# Antibody mutations against the VHS domain of Target of Myb protein 1

The target is the VHS domain of Dictyostelium discoideum Target of Myb protein 1.

Target sequence (residues unprefixed): ATNELLIQTDWTTVLQISDILNRDPIHARGVVRQVTKKLKDRSRVILLALELADSLLQNCHCTHVYFAERTFQTELCRLIMNKKTKLNVKEKTLEIVESWGNAFQARHDVPGFYETYSFIKRSGYKFP

Starting Fv (heavy chain H:, light chain L:, each numbered sequentially): VH: QVQLQESGPGLVKPSQTLSLTCSFSGFSVSNRRVKVGWIRQPSGKGLEWLAHINGRGIKIYNPSLKSRLTISKDTSKNQVSLKITSVTAADTAVYFCARSEYLGGYLASWGQGTLVTVSS VL: DIQMTQSTSSLSASVGDRVTITCRASQSISNSLNWYQQKPGKAVKLLIYWASNLHSGVPSRFSGSGSGTDYTLTISSLQQEDFATYFCQQNYVNPWTFGQGTKLEIK

Backbone model:
């Protein structure tokens, strides 16, 4: 599981992960798996994990295919659709789904981002 | 309507610091989704990516040049700057700035380029 | 670092020809491959992103294809304004690297 240092995600942590992935992209799946596990934690940890995921997509393009996989995207859907999810988590997750869906709309070989966005939109959820 | 324009010194002597500025219209560098990079092209040669900075101020450098490069932004002037220290003749090139797409990283809009010559 | 190789540095063709330019990556780049057009004295233009997506405003005669390590740019019917240098670029891992370029010249 992600240690205490990842709870306070900053740009130094993102750069360190980026250096590792640039040297050996095979680690990208493992990094994404760890972020996915943190989406099942308490609300504060979920918010930090979402920020980390967004930063990794910006800086580590080898992670795109793994964030787009059903495993990660299903967790985003569960955060939005679970009535027990705190409002601030739900709102952040909706922002992420919209942002990623729009950005990857044209990347047909990595369809999971847009498919998640389309599903949530068609399910009647409002994006902030 | 996105436009970028490079500004540089034209001629720089060896061992000095080269300073470049990229000015923008049609967008603001304070926008969190704005990402700007620098690319250079020596005469008759290929393109080399140097650095980029995003809207949150995160800076990424080409590792082969990282010790000599500094990228920064000035939100009040809507500009991004690049400095290259300890220049040699190998740094003679046309320098481009470009806006990259936020998550996809492809270089969607480029400036016209500015020639910098390093010569005694 | 991922090296991008364009095996042909110069290619001669006539208006109306079908032209294919190739690009090879030293390792798989998962379609994180872009194509650019450069003319002397002009800003570089993005043509294709993510291997096959046509950038806004680019004529439909341009197309991209490929996967893994092997990618191509195709111009289906060459026009006078298409004589330029074409670069591929990977942005899968840092540093983001370009091919050496393929100069397309009038025959």
């Amino acid at each position: 599981a992600t240690n205490e240092l990842l709870i306070q995600t900053d740009w130094t942590t993102v750069l360190q992960i980026s250096d590792i992935l640039n040297r050996d992209p095979i680690h990208a799946r493992g990094v994404v798996r760890q972020v996915t596990k943190k989406l099942k934690d308490r609300s504060r940890v979920i918010l930090l994990a979402l920020e980390l995921a967004d930063s990794l997509l910006q800086n580590c393009h080898c992670t795109h295919v793994y964030f787009a996989e059903r495993t990660f995207q299903t967790e985003l859907c569960r955060l939005i659709m679970n009535k027990k999810t705190k409002l601030n988590v739900k709102e952040k997750t909706l922002e992420i789904v919209e942002s990623w869906g729009n950005a990857f709309q044209a990347r047909h070989d990595v369809p999971g981002f847009y498919e998640t966005y389309s599903f949530i939109k068609r399910s009647g959820y409002k994006f902030p | 309507q996105v436009q970028l324009q490079e500004s540089g010194p034209g001629l720089v002597k060896p061992s000095q610091t080269l300073s470049l500025t990229c000015s923008f219209s049609g967008f603001s560098v304070s926008n969190r989704r704005v990402k700007v990079g620098w690319i250079r092209q020596p005469s008759g040669k290929g393109l080399e990516w140097l650095a980029h900075i995003n809207g949150r101020g995160i800076k990424i450098y080409n590792p082969s040049l990282k010790s000599r490069l500094t990228i920064s932004k000035d939100t009040s002037k809507n500009q991004v700057s690049l400095k290259i220290t300890s220049v040699t003749a190998a740094d003679t090139a046309v320098y481009f700035c470009a806006r990259s797409e936020y998550l996809g990283g492809y270089l969607a809009s480029w400036g016209q380029g500015t020639l910098v010559t390093v010569s005694s | 670092d991922i090296q991008m190789t364009q095996s042909t540095s110069s290619l001669s063709a006539s208006v109306g020809d079908r032209v294919t330019i190739t690009c090879r990556a030293s390792q798989s780049i998962s379609n994180s491959l872009n194509w650019y057009q450069q003319k002397p004295g002009k800003a570089v233009k993005l043509l294709i992103y993510w291997a096959s997506n046509l950038h806004s405003g680019v004529p439909s005669r341009f197309s991209g294809s490929g996967s893994g390590t092997d990618y191509t740019l195709t111009i289906s019917s060459l026009q006078q304004e298409d004589f330029a240098t074409y670069f591929c670029q990977q942005n899968y891992v840092n540093p983001w690297t370009f091919g050496q370029g393929t100069k397309l010249e009038i025959k």

All structures and outcomes here come from computation, not experiment.

## Step 1: L to I at position H:103, S to Y at position L:30

Problem: Is predicted binding enhanced by these mutations to the starting design?

Solution: No, diminished. Isoleucine keeps the leucine's contacts with L57, A103 and F104 but loses Q58 and W100, perhaps because it branches closer to the backbone. L:Y30 retains the backbone hydrogen bond to R107. Either mutation could be responsible.

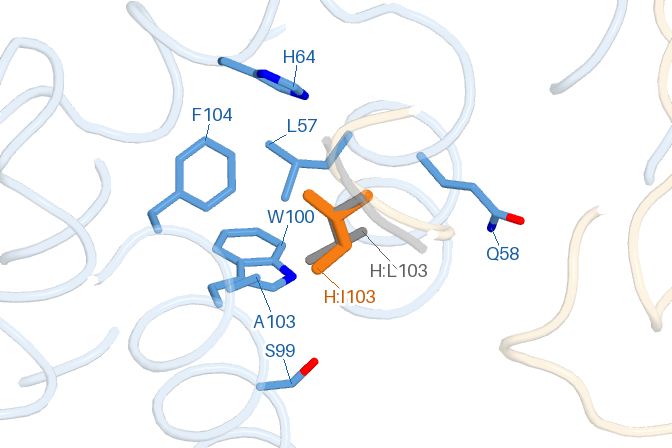
L to I at position H:103, old side chain gray and new orange, with target L57, Q58, W100 and F104 among the blue residues. In every panel, a dashed line is a polar contact in that particular model; only those that persist from model to model count as bonds in the text.

## Step 2: G to S at position H:104, N to H at position L:31

Problem: Can this variant be expected to out-bind the working design, still the starting sequence?

Solution: No, it falls short. L:N31 hydrogen-bonds to D109, whereas histidine only grazes it, a plausible cost. H:S104, like the glycine, hardly reaches H61.

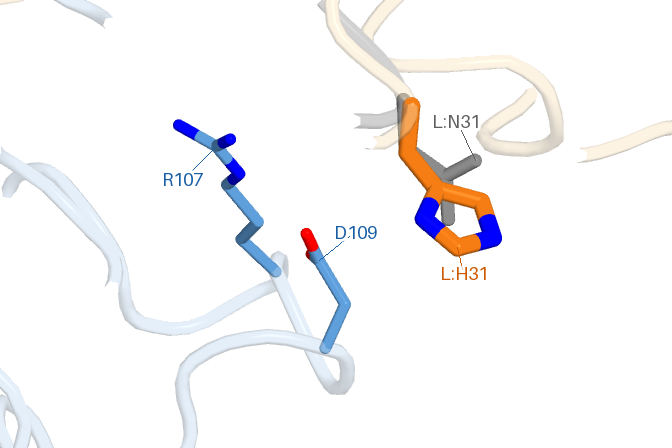
N to H at position L:31, with target R107 and D109.

## Step 3: Q to I at position L:27, N to W at position L:53

Problem: Is modelled binding better, worse, or the same as the working design's?

Solution: Far worse. Position L:27 stays marginal, near P25. L:W53 keeps the asparagine's A106 contacts and adds H108, but the bonds from L:S30 to R107 and L:N31 to D109 disappear. The bulky ring may unsettle the grip on this target loop.

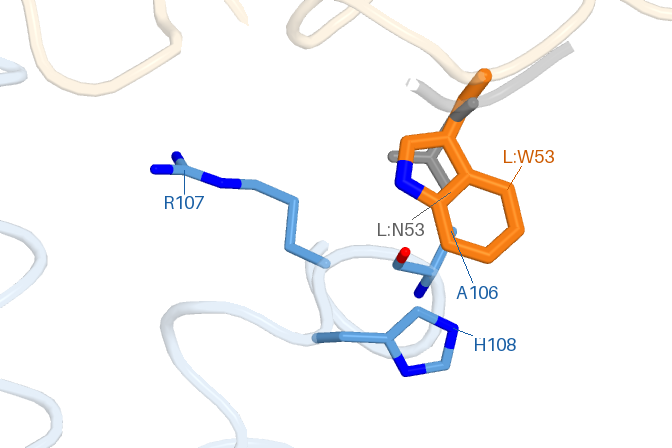
N to W at position L:53, with target A106, R107 and H108.

## Step 4: W to E at position L:50

Problem: Is computed binding enhanced by this mutation?

Solution: No, diminished. Tryptophan lies against F104, A106 and R107. Glutamate gains a salt bridge to R107 and a hydrogen bond to H61, but leaves F104 and A106 and brings negative charge near D109. The polar gains apparently cannot cover those costs.

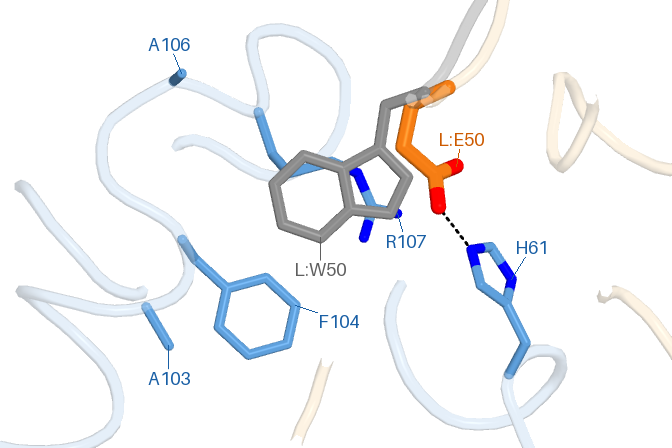
W to E at position L:50, with target H61, F104, A106 and R107.

## Step 5: S to Y at position L:30

Problem: Can this mutation alone beat the working design in predicted binding?

Solution: No, it falls short. The backbone bond to R107 survives, but the ring adds no contact. L:W50 loses A106 and H:L103 loses its bond to H61, suggesting that accommodating tyrosine disturbs other positions.

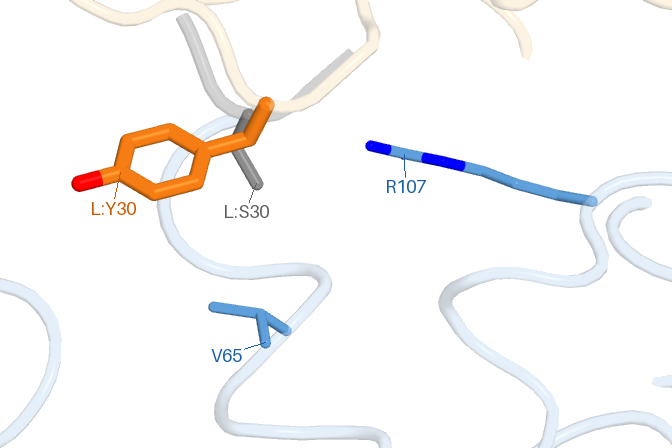
S to Y at position L:30, with target V65 and R107.

## Step 6: Y to N at position L:92, N to Y at position L:94

Problem: Is predicted binding better, worse, or the same after this swap?

Solution: Worse. L:Y92 rests on P25 and C62, pairing backbones with the latter, while asparagine merely skims the surface. L:Y94 exchanges a backbone bond to N22 for packing against N59. The binder shifts, possibly because both footholds are gone.

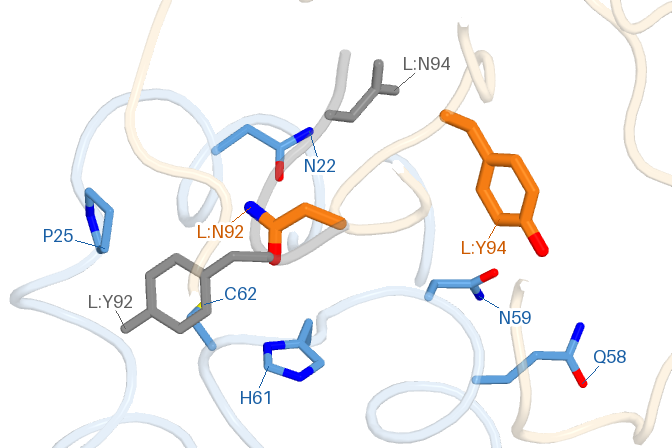
Y to N at position L:92 and N to Y at position L:94, with target N22, P25, N59 and C62.

## Step 7: G to N at position H:104

Problem: Is modelled binding enhanced by adding this side chain?

Solution: No, essentially unaltered. Glycine makes little contact, whereas asparagine touches F104 and hydrogen-bonds to R107 and the A103 backbone. However, L:S30 and L:N31 lose their hydrogen bonds, which may cancel the gain. Glycine stays.

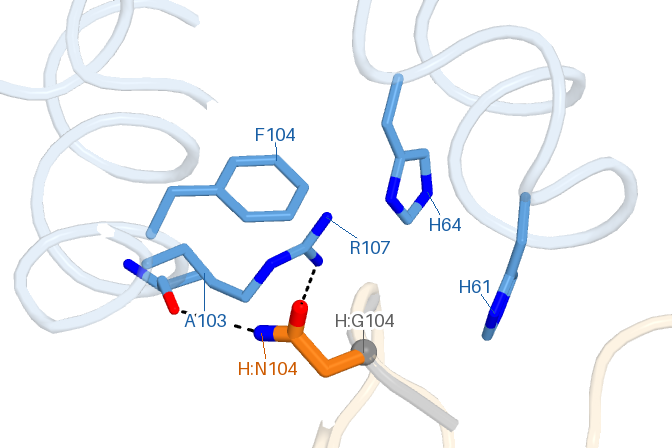
G to N at position H:104, with target A103, F104 and R107.

## Step 8: I to Q at position H:58, N to F at position L:53

Problem: Can this variant be expected to out-bind the working design?

Solution: No, it falls short. H:Q58 keeps the W11 contact and adds a hydrogen bond to target Q58. L:F53 lies against A106 and R107, but the asparagine's bond to the A106 backbone is gone, one possible cause.

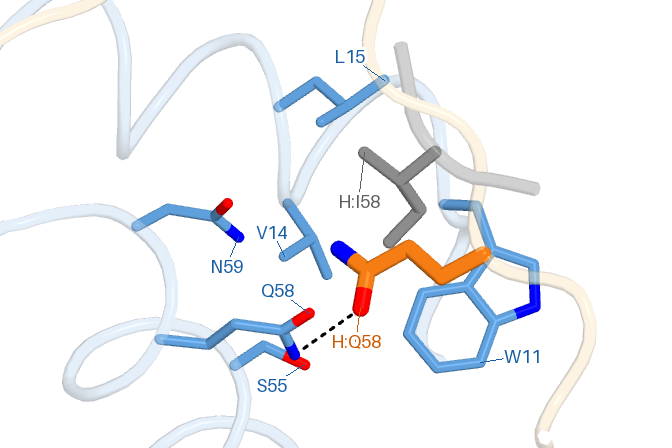
I to Q at position H:58, with target W11 and Q58.

## Step 9: N to Y at position L:31, W to E at position L:50

Problem: Is computed binding better, worse, or the same with this pair?

Solution: Worse. L:Y31 touches D109 without the former hydrogen bond. L:E50 again forms a salt bridge with R107 while giving up F104 and A106. Charge pairing seems a poor substitute for the broad ring.

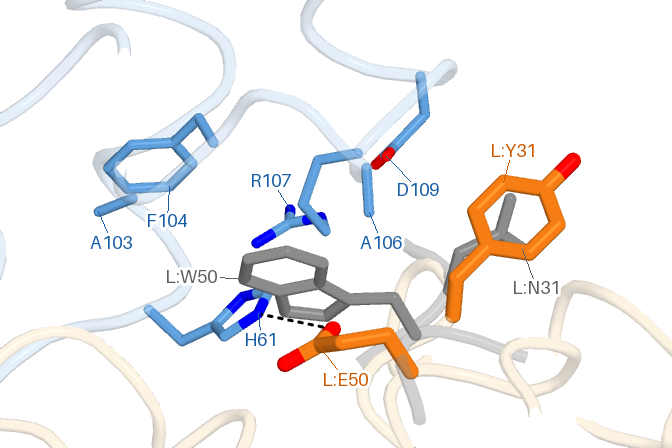
N to Y at position L:31 and W to E at position L:50, with target F104, R107 and D109.

## Step 10: R to D at position H:33, N to L at position L:94

Problem: Is predicted binding enhanced by these mutations?

Solution: No, diminished. Position H:33 only brushes S99 with either charge, and L:L94 adds packing to the existing N22 bond. These contacts do not explain the decline, though hydrogen bonds to H61 and D109 vanish elsewhere.

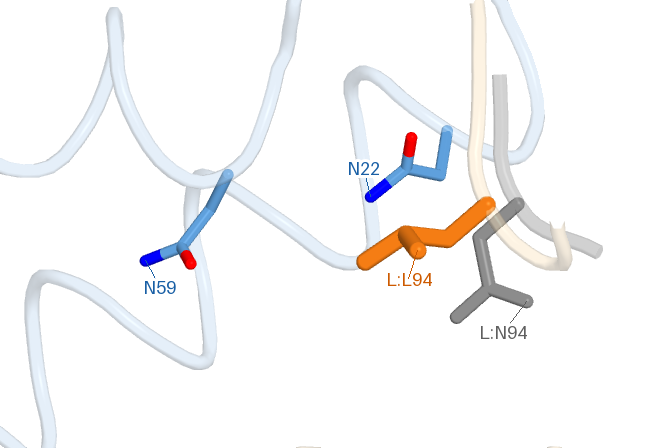
N to L at position L:94, with target N22 and N59.

## Step 11: Y to K at position H:102, L to Y at position H:103

Problem: Can this variant out-bind the working design in the prediction?

Solution: Yes, it can, slightly. H:K102 replaces hydrogen bonds to D54 and Q58 with a salt bridge to D54. H:Y103 keeps all the leucine's contacts and adds hydrogen bonds to D54 and S99. A hydroxyl-tipped ring plausibly suits this hydrophobic patch with its polar rim. Both mutations carry forward.

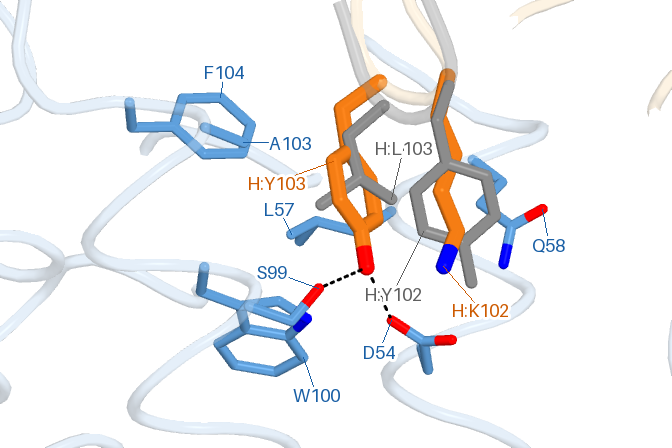
Y to K at position H:102 and L to Y at position H:103, with target D54, Q58, S99 and W100.

## Step 12: Y to L at position H:103

Problem: Is modelled binding better, worse, or the same as the new working design's?

Solution: Far worse. Leucine still covers the hydrophobic patch, but the hydrogen bonds to D54, S99 and H61 are lost. This reversal isolates the tyrosine: it matters greatly, at least beside H:K102, and it stays.

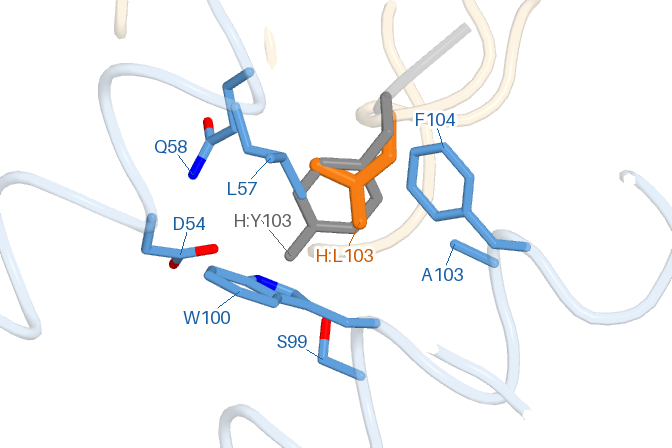
Y to L at position H:103, with target D54, S99 and W100.

## Step 13: W to Q at position L:96

Problem: Is predicted binding enhanced by this mutation?

Solution: Yes, enhanced. Tryptophan touches H61, while glutamine has no lasting target contact. Yet L:W50 regains its packing against A106, and L:N53 its bond to that backbone. Removing bulk may let the light chain settle better. The working design takes this mutation.

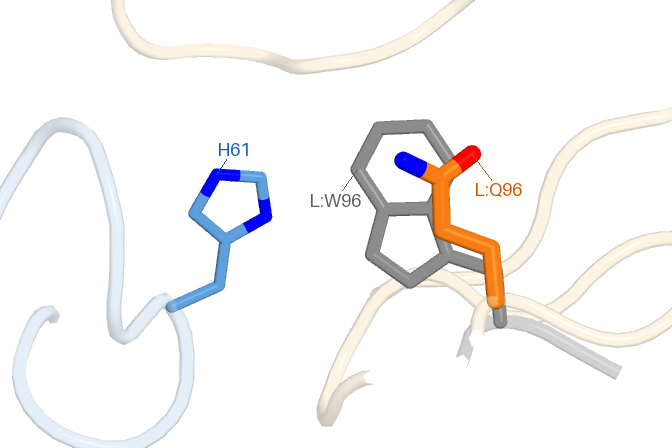
W to Q at position L:96, with target H61.

## Step 14: N to S at position L:91, N to L at position L:94

Problem: Can this variant be expected to out-bind the working design?

Solution: No, it ties. L:S91 loses packing against H61, and L:L94 gains packing against N22. Both backbone hydrogen bonds persist, which may explain the tolerance. Neither mutation is kept.

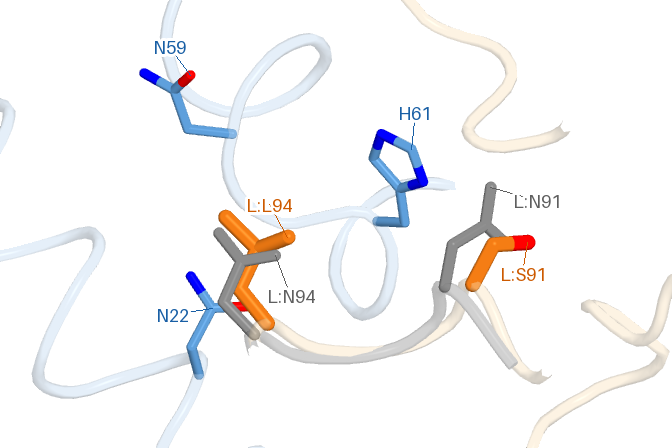
N to S at position L:91 and N to L at position L:94, with target N22 and H61.

## Step 15: G to Q at position H:104, N to W at position L:53

Problem: Is computed binding better, worse, or the same with this pair?

Solution: Far worse. H:Q104 gains bonds to A103 and R107, while L:W53 trades its A106 bond for packing along A106 to H108. The binder shifts, L:W50 leaves F104, and L:S30 and L:N31 lose their hydrogen bonds. Crowding around this loop is a plausible cause.

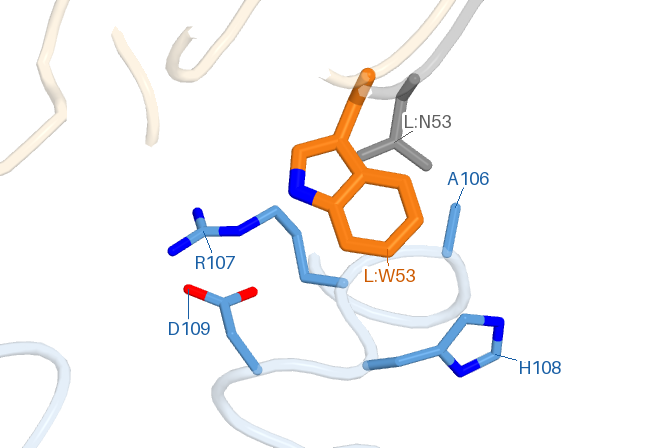
N to W at position L:53, with target A106 through D109.

## Step 16: I to R at position H:58, K to A at position H:59

Problem: Is modelled binding enhanced by these mutations?

Solution: Yes, enhanced. Arginine lies against W11 as isoleucine does, and alanine grazes it where lysine has no stable contact. H:I60 now joins them. Fuller coverage of this ring may explain the gain, even though H:K102 loses its salt bridge. Both mutations carry forward, their separate contributions unknown.

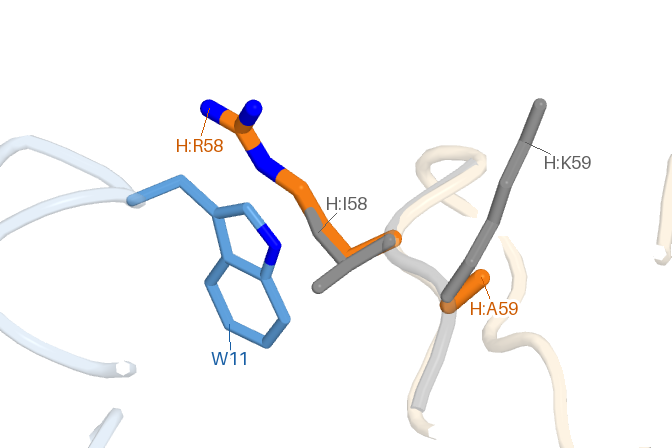
I to R at position H:58 and K to A at position H:59, with target W11.

## Step 17: Y to M at position L:49, N to L at position L:94

Problem: Can this variant beat the updated working design in predicted binding?

Solution: No, it falls short. Framework position L:49 loses its faint A106 contact, while L:L94 adds packing against N22 and N59. L:S30 and L:N31 lose their bonds to R107 and D109, perhaps because the tyrosine helps position the light chain.

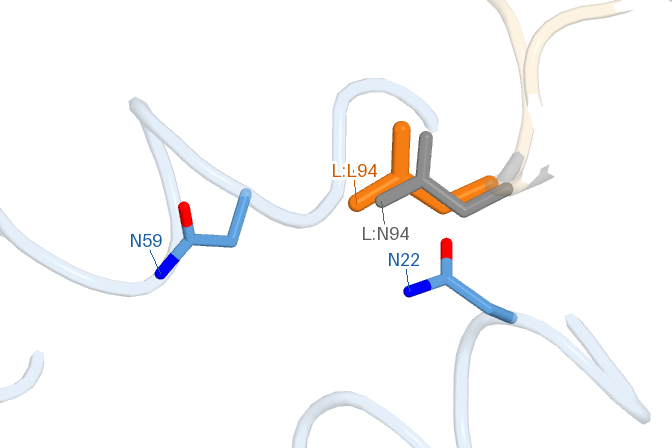
N to L at position L:94, with target N22 and N59.

## Step 18: Y to F at position H:103, W to D at position L:50

Problem: Is predicted binding better, worse, or the same as the working design's?

Solution: Far worse. Phenylalanine preserves the tyrosine's packing but lacks the hydroxyl for bonding to D54. Aspartate surrenders the tryptophan's packing and scarcely reaches R107. Both losses may contribute.

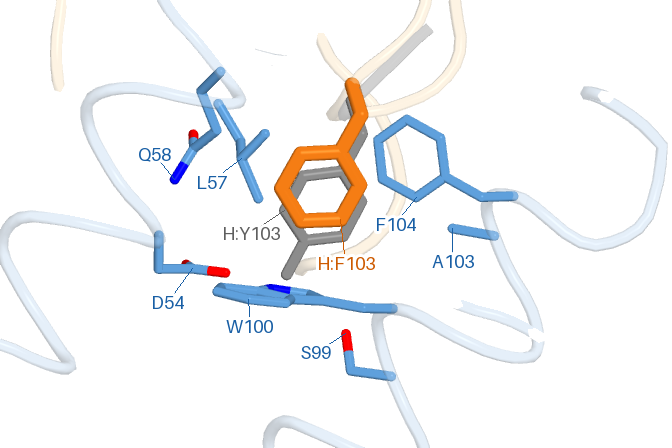
Y to F at position H:103, with target D54, L57 and W100.

## The final design and what this target wants

The best design is the one from step 16, predicted to bind far better than the start. It carries H:R58, H:A59, H:K102, H:Y103 and L:Q96.

Final sequence: VH: QVQLQESGPGLVKPSQTLSLTCSFSGFSVSNRRVKVGWIRQPSGKGLEWLAHINGRGRAIYNPSLKSRLTISKDTSKNQVSLKITSVTAADTAVYFCARSEKYGGYLASWGQGTLVTVSS VL: DIQMTQSTSSLSASVGDRVTITCRASQSISNSLNWYQQKPGKAVKLLIYWASNLHSGVPSRFSGSGSGTDYTLTISSLQQEDFATYFCQQNYVNPQTFGQGTKLEIK

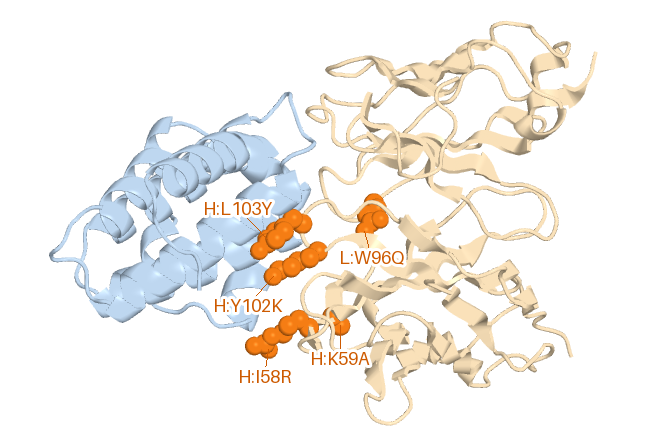
The final complex, target pale blue and binder pale orange, with side chains that differ from the start as orange spheres.

The predictions favor two aromatic anchors: tyrosine at H:103, covering L57, W100, A103 and F104 while bonding to D54, and tryptophan at L:50, against F104, A106 and R107. They favor small polar residues at L:30, L:31 and L:53 to hydrogen-bond with the A106 to D109 loop. Positions L:91 to L:94 supply backbone bonds to H61, C62 and N22, with a ring at L:92 against P25. The long side chains of H:R58 and H:I60 cover W11, and glutamine is preferred to tryptophan at L:96.

The predictions disfavor glutamate at L:50, tyrosine at L:30, and leucine at H:103 beside H:K102. Aromatic residues at L:31 or L:53 and aspartate at L:50 also fare poorly, though only paired mutations test them. Above all, avoid buying a new contact at the expense of the light chain's hydrogen bonds to R107 and D109.